Q: What is the target, and where does the binder sit on it?

A: It is uL16, a protein of the large ribosomal subunit of Burkholderia mallei. The modelled site spans a helix bearing both charges, a neighbouring strand, and loops with aromatic and proline side chains. All structures and binding outcomes here are computational estimates, and none has been measured.

Q: The binder is a nanobody, and numbering runs sequentially along each chain.

The target sequence is: MLQPKRRKYRKEQKGRNTGIATRGNAVSFGEFGLKAVGRGRLTARQIEAARRAMTRHIKRGGRIWIRIFPDKPISQKPAEVRMGNGKGNPEYYVAEIQPGKMLYEMDGVSEELAREAFRLAAAKLPLKTTFIVRQLGA

The starting nanobody is: QWQLVESGGGLVQAGGSLRLSCTASGFTYSIILYGWYRQTAGNEREWVAFIFDSGNTKYADSVKGRFTISRDNAKNTVYLQMNSLKPEDTAVYYCAAIPDDGSDRFHWGQGTPVTVSS

Here is the predicted structure of the unmutated complex.
């Protein structure tokens, strides 16, 4: 029997990345979307790398919406992340992604161009994705 | 050696408005992403808004329609215009930035307190 500790009242539930996305799972802004099939965590660098890959490919031909953002804190960074003269360490944040989450949207380009742009974007991300076309009335 | 310095926090009545500013100084890299986060006593730091160098913005549901993030790259400054403030918006507001230096590190300001009284 583990020794009970009164100050460890009841640990708050740390969010598990489980379940299926129930919000942000449909194309809402553009004509095409890149939707998560897999589950994972995305850093701001990965989100931006994918955006840049798409922008580079479509140049000035369309618009891109970013549907994800790094709002989940990862509190326990290794000591080497604390380098520098600021003793308050940078917080490390990620986007937690559930299957079905819309990651990006695009319009103003052909479907063929959007598919290729999204393929290049997906190569920067550590999870499986699928291409979605906006449904009328959806 | 770069820093982020917030300003514009203070005490305001419910329904009022406040504009926060955050200036990045002492850096040689452009800023890919600015963000605003907030934290109340005893709680995790909460994301509020961010803006990419492309101008794309995102807002937390709790502030959508009331808060506006913008940036002035010539001044290396990000703003948070907060309208229709509620007591629930009371927090310390932190500026965050990711420079274009290849790292995933958020760089943080020291925070500026905002109190919304009823």
């Amino acid at each position: 029997m583990l020794q009970p500790k009164r100050r460890k009242y009841r640990k708050e539930q740390k969010g598990r990345n489980t379940g299926i996305a129930t919000r942000g799972n449909a194309v809402s802004f553009g004509e095409f979307g890149l939707k998560a099939v897999g589950r994972g965590r995305l850093t701001a660098r990965q989100i931006e790398a994918a955006r840049r890959a798409m922008t580079r490919h479509i140049k000035r031909g369309g618009r891109i919406w970013i549907r994800i953002f790094p709002d989940k804190p990862i509190s326990q960074k290794p000591a080497e992340v604390r380098m520098g003269n600021g003793k308050g360490n940078p917080e490390y944040y990620v986007a937690e992604i559930q299957p079905g989450k819309m990651l990006y949207e695009m319009d103003g380009v052909s479907e063929e161009l959007a598919r290729e742009a999204f393929r290049l974007a997906a190569a920067k991300l550590p999870l499986k994705t699928t291409f979605i076309v906006r449904q009328l009335g959806a | 050696q770069w820093q982020l310095v917030e300003s514009g926090g203070g005490l305001v009545q419910a329904g009022g408005s406040l504009r926060l500013s955050c200036t990045a100084s002492g850096f040689t890299y452009s800023i890919i992403l600015y963000g605003w986060y907030r934290q109340t006593a005893g709680n995790e730091r909460e994301w509020v808004a961010f803006i990419f160098d492309s101008g794309n913005t995102k807002y937390a549901d709790s502030v959508k329609g009331r808060f506006t993030i913008s940036r002035d790259n010539a001044k290396n400054t990000v703003y948070l215009q907060m309208n229709s403030l509620k007591p629930e918006d009371t927090a310390v507001y932190y500026c965050a930035a990711i420079p274009d230096d290849g790292s995933d590190r958020f760089h943080w300001g020291q925070g500026t307190p905002v109190t919304v009284s009823s």

What does N56S, in the binder's CDR2, do?

A: It ranks better and becomes the working design. Asparagine rests against target I66; serine keeps that contact and adds a hydrogen bond to its backbone. The shorter side chain may fit more easily beside this strand, though contacts also shift elsewhere.

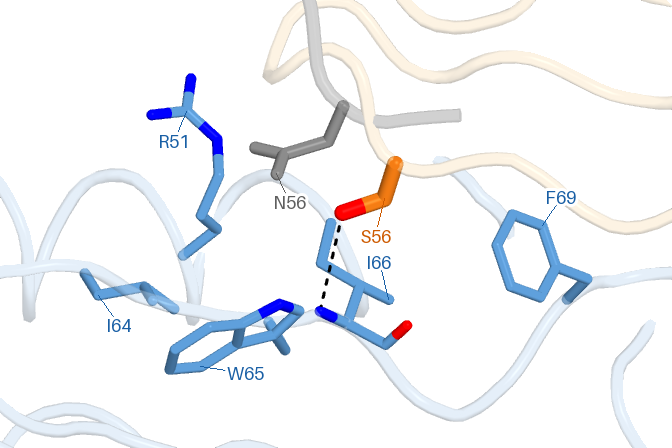
N56S near target I64, W65 and I66, with the old side chain gray, the new one orange and target residues blue. In every panel, a dashed line is a polar contact in that particular model; the description keeps to bonds found in a majority of the models.

Q: What about R105L in CDR3?

A: The modelled interaction gets slightly weaker, so R105 stays. Arginine hydrogen-bonds to target Q76 and the backbone of P90. Leucine lies against target K77, P90 and Y92, but this packing apparently falls short of replacing the polar bonds.

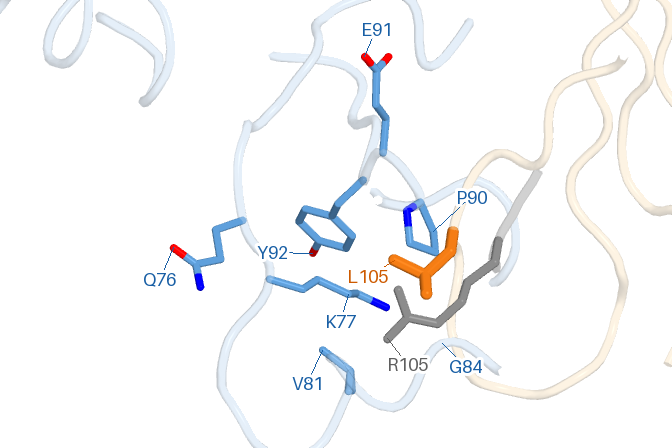
R105L among target Q76, K77, P90 and Y92.

Q: How does F50Y in CDR2 fare?

A: It ranks far worse and is dropped. Phenylalanine sits against target F69, P70 and D71. The variant cannot be placed reliably, so a lack of room for the added hydroxyl is only a guess.

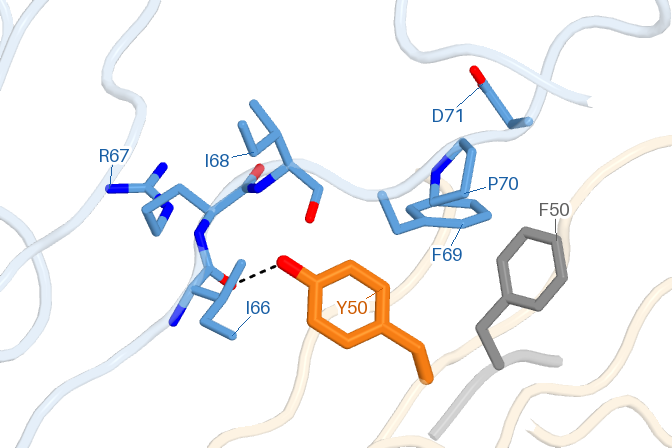
F50Y beside target F69, P70 and D71.

Q: And F52W, in the same loop?

A: The modelled interface improves, and W52 is kept. Phenylalanine touches target I47, I66 and F69. Tryptophan also reaches A44 and P70 and hydrogen-bonds to the backbone of I68. Its larger ring and NH donor seem to suit this mostly hydrophobic patch.

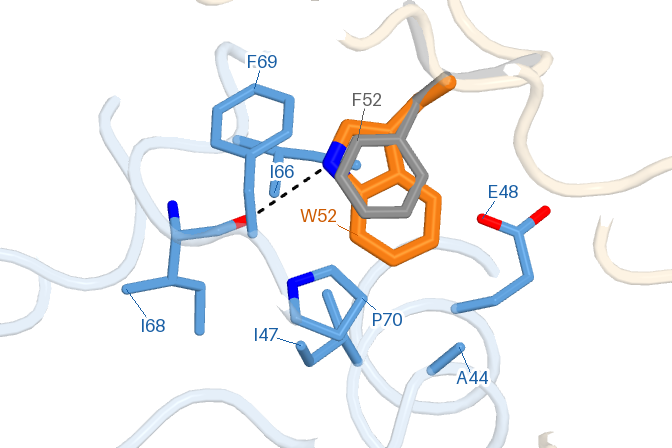
F52W with target A44, I47, I66, I68, F69 and P70.

Q: What happens with L33Y in CDR1 together with D53Y in CDR2?

A: This variant is predicted to bind worse, and neither change is kept. Binder Y33 adds target F69 to leucine's contact with P70. Binder D53 lies near the like charge of target E48, whereas Y53 finds no lasting partner. Binder I32 also loses E48. Either change could be responsible.

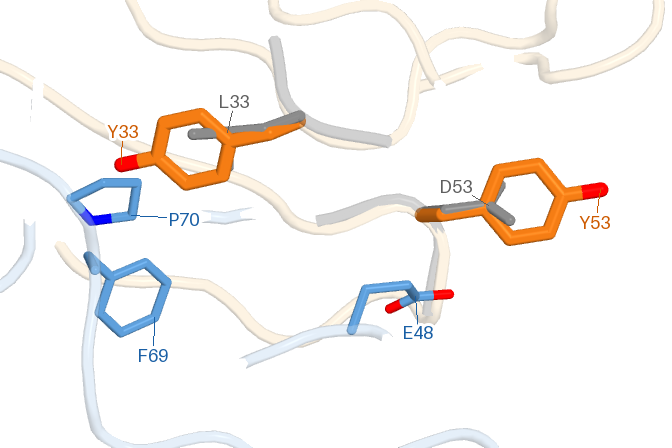
L33Y and D53Y near target E48, F69 and P70.

Q: Suppose D53H is paired with K58S, both in CDR2?

A: The pair ranks worse and is set aside. It relieves two like-charge pairings, binder D53 with target E48 and binder K58 with target K101, and S58 still touches target F69. However, histidine forms no stable contact, and CDR3 loses contacts with target T43 and A44. Removing repulsion appears insufficient here.

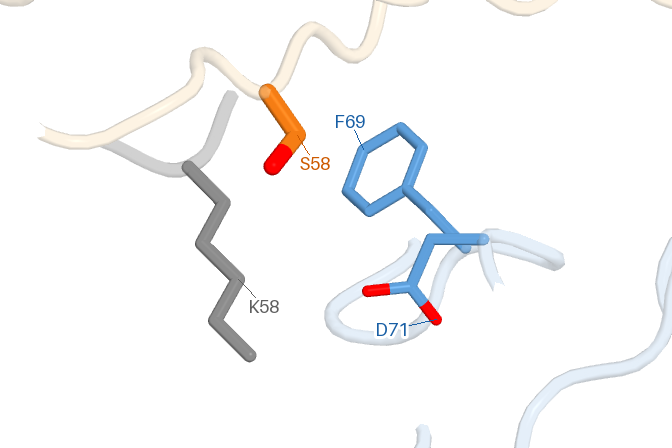
K58S beside target F69 and D71.

Q: What of T57M in CDR2 with I98K in CDR3?

A: The modelled interface deteriorates sharply, so both are discarded. Binder residue 57 only grazes target F69 in either form, and residue 98 still meets target A44. But the nanobody shifts, and its W52 loses target P70. Placing a charge at a nonpolar contact may be costly, though the lysine's effect is not isolated.

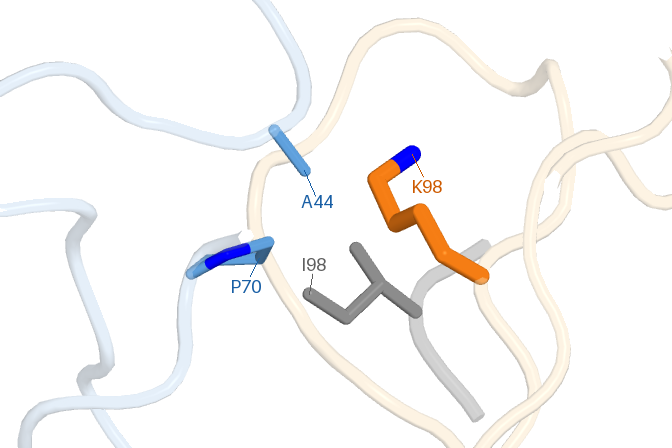
I98K near target A44 and P70.

Q: What does D53S do on its own?

A: It is predicted to bind better and joins the working design. Where aspartate faces target E48 with the same negative charge, serine makes a hydrogen bond to it. The likely benefit is that a repulsion becomes an attraction, which neither tyrosine nor histidine achieves in the paired variants.

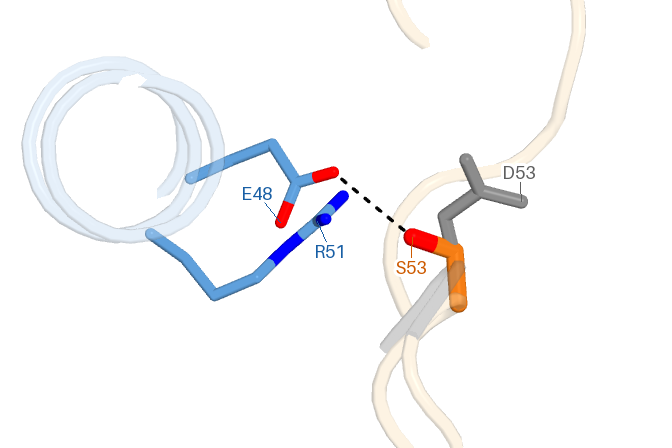
D53S with target E48 and R51.

Q: How about Y29S in CDR1 plus F106Y in CDR3?

A: The modelled interaction gets stronger, and both are carried forward. Binder residue 29 has no persistent contact before or after. Y106 retains phenylalanine's packing against target Y93, hydrogen-bonds to the backbone of target P70, and pairs its own backbone with that of target E91. This points to the tyrosine, but no variant separates the two changes.

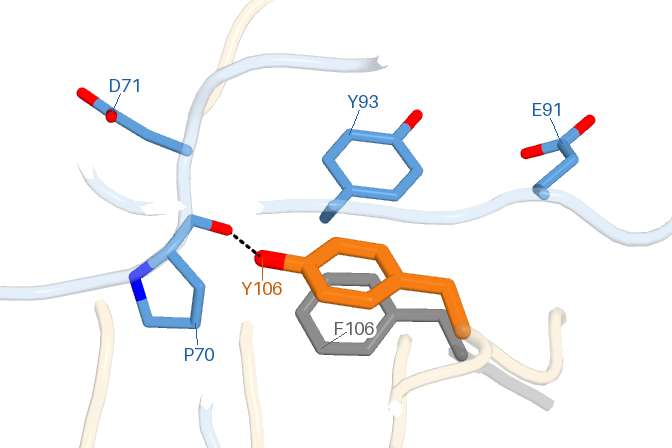
F106Y among target P70, D71, E91 and Y93.

Q: What if S56N now restores the original asparagine?

A: That ranks far worse, so serine remains. Here both residues touch target I66 and bond to its backbone, so the local contacts do not explain the gap. Elsewhere, binder D104 loses its links to target A44 and Y92 while other contacts form, suggesting a wider readjustment.

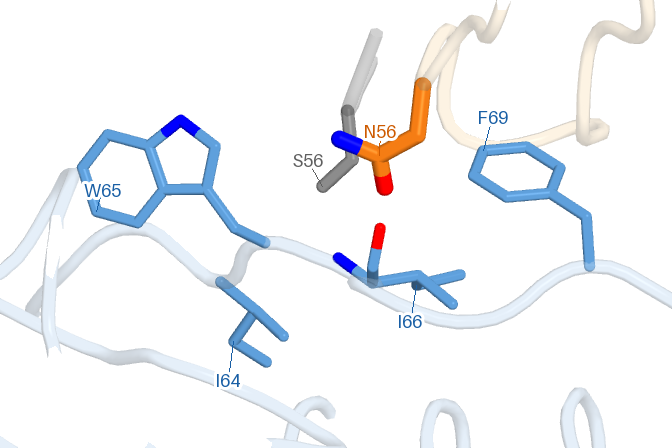
S56N beside target I64, W65, I66 and F69.

Q: And L33W in CDR1?

A: By the model, it is much less likely to bind, and leucine stays. Tryptophan touches target F69 as well as P70, but binder S56 comes away from target I66, and binder F50 from target D71. A bulky ring here may displace CDR2, and the earlier variant containing L33Y is also consistent with a size limit.

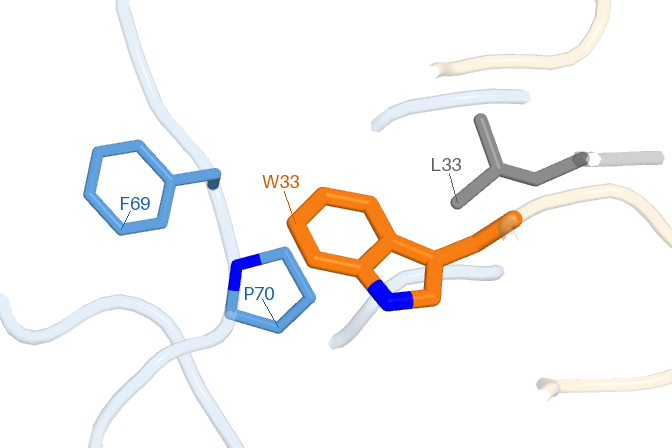
L33W next to target F69 and P70.

Q: Where does D100W in CDR3 land?

A: It ranks about the same, and the working design keeps D100. A salt bridge to target R52 gives way to packing along the helix at R45, E48, A49 and R52. Hydrogen bonds from binder S53 to target E48 and from binder Y106 to target E91 disappear, so gains and losses may cancel.

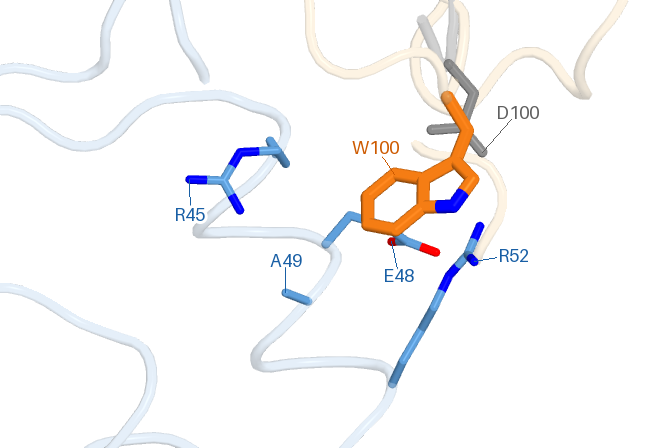
D100W along target R45, E48, A49 and R52.

Q: What is the effect of W52Y in CDR2?

A: It is predicted to bind far worse and is not adopted. Tyrosine preserves the hydrogen bond to the backbone of target I68 and the packing with I47, I66 and F69, but misses A44 and P70. Binder S53 and S54 also lose their helix contacts. The bond seems insufficient without tryptophan's broader ring.

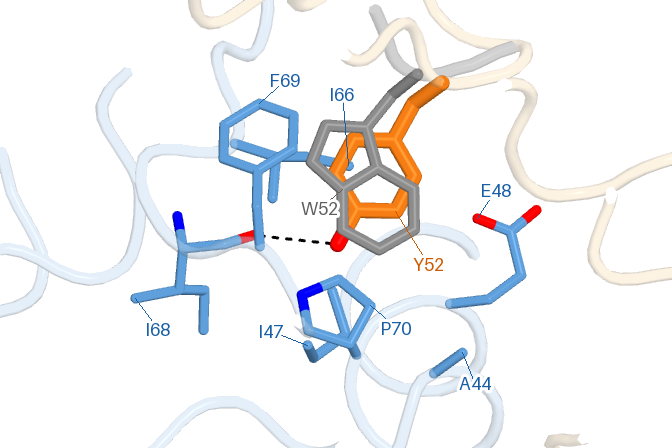
W52Y with target A44, I47, I66, I68, F69 and P70.

Q: How do G102D and S103D do together in CDR3?

A: The modelled interaction weakens, and neither is retained. The original residues only brush target R45 and Y92, respectively. D102 forms a salt bridge with target R45, and both new residues bond through their backbones to target K77, yet binder D104 loses its bond to target A44. Losing glycine's flexibility or crowding negative charges could outweigh the additions.

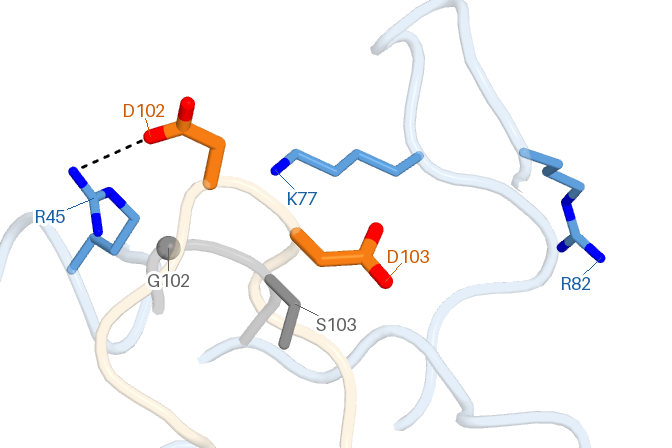
G102D and S103D near target R45, K77 and R82.

Q: And W52F, returning to the starting residue?

A: It ranks far worse, so tryptophan stays. The model gives no dependable placement to compare with tryptophan's packing and backbone bond. The direction agrees with the other variants at this position.

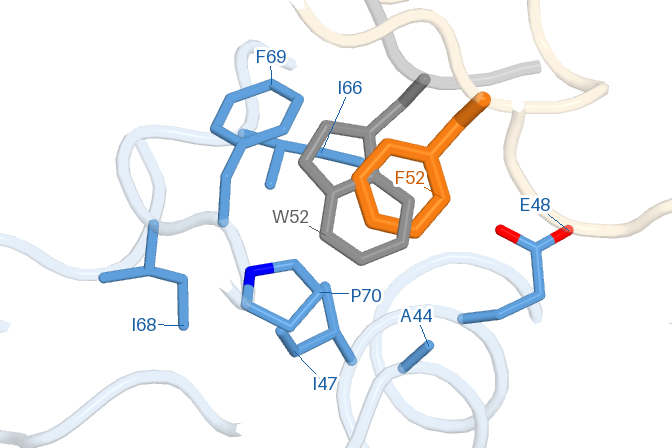
W52F among target A44, I47, I66, I68, F69 and P70.

Q: Which design comes out best overall?

A: The one carrying Y29S, F52W, D53S, N56S and F106Y. It ranks far better than the start, and its interface is predicted with confidence.

Its sequence is: QWQLVESGGGLVQAGGSLRLSCTASGFTSSIILYGWYRQTAGNEREWVAFIWSSGSTKYADSVKGRFTISRDNAKNTVYLQMNSLKPEDTAVYYCAAIPDDGSDRYHWGQGTPVTVSS

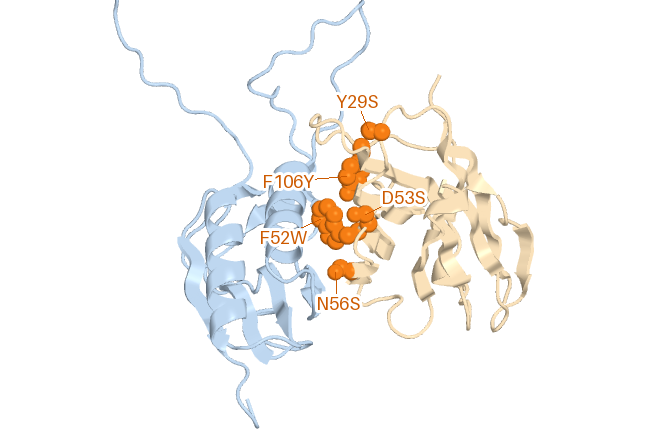
The whole final complex, with the target pale blue, the binder pale orange and side chains that differ from the start as orange spheres.

Q: What does this target want from a binder?

A: The predictions favor an interface built around CDR2. Binder position 52 does best with tryptophan, which spans the target's hydrophobic patch and bonds to its backbone, while position 50 prefers phenylalanine to tyrosine. Small hydroxyl side chains suit 53 and 56, facing target E48 and I66.

Around that core, the favored binder has aliphatic residues at 33 and 98, D104 against the start of the target helix, and, by a slight margin, arginine at 105. Tyrosine at 106 reaches the target backbone, although its gain comes jointly with Y29S. Position 100 accepts aspartate or tryptophan.

The predictions argue against smaller rings at binder position 52, asparagine at 56 and bulky aromatics at 33. Less certainly, because they come in paired changes, they disfavor rings at 53, lysine at 98 and extra acids at 102 and 103. A new contact often fails to help when established ones are lost alongside it.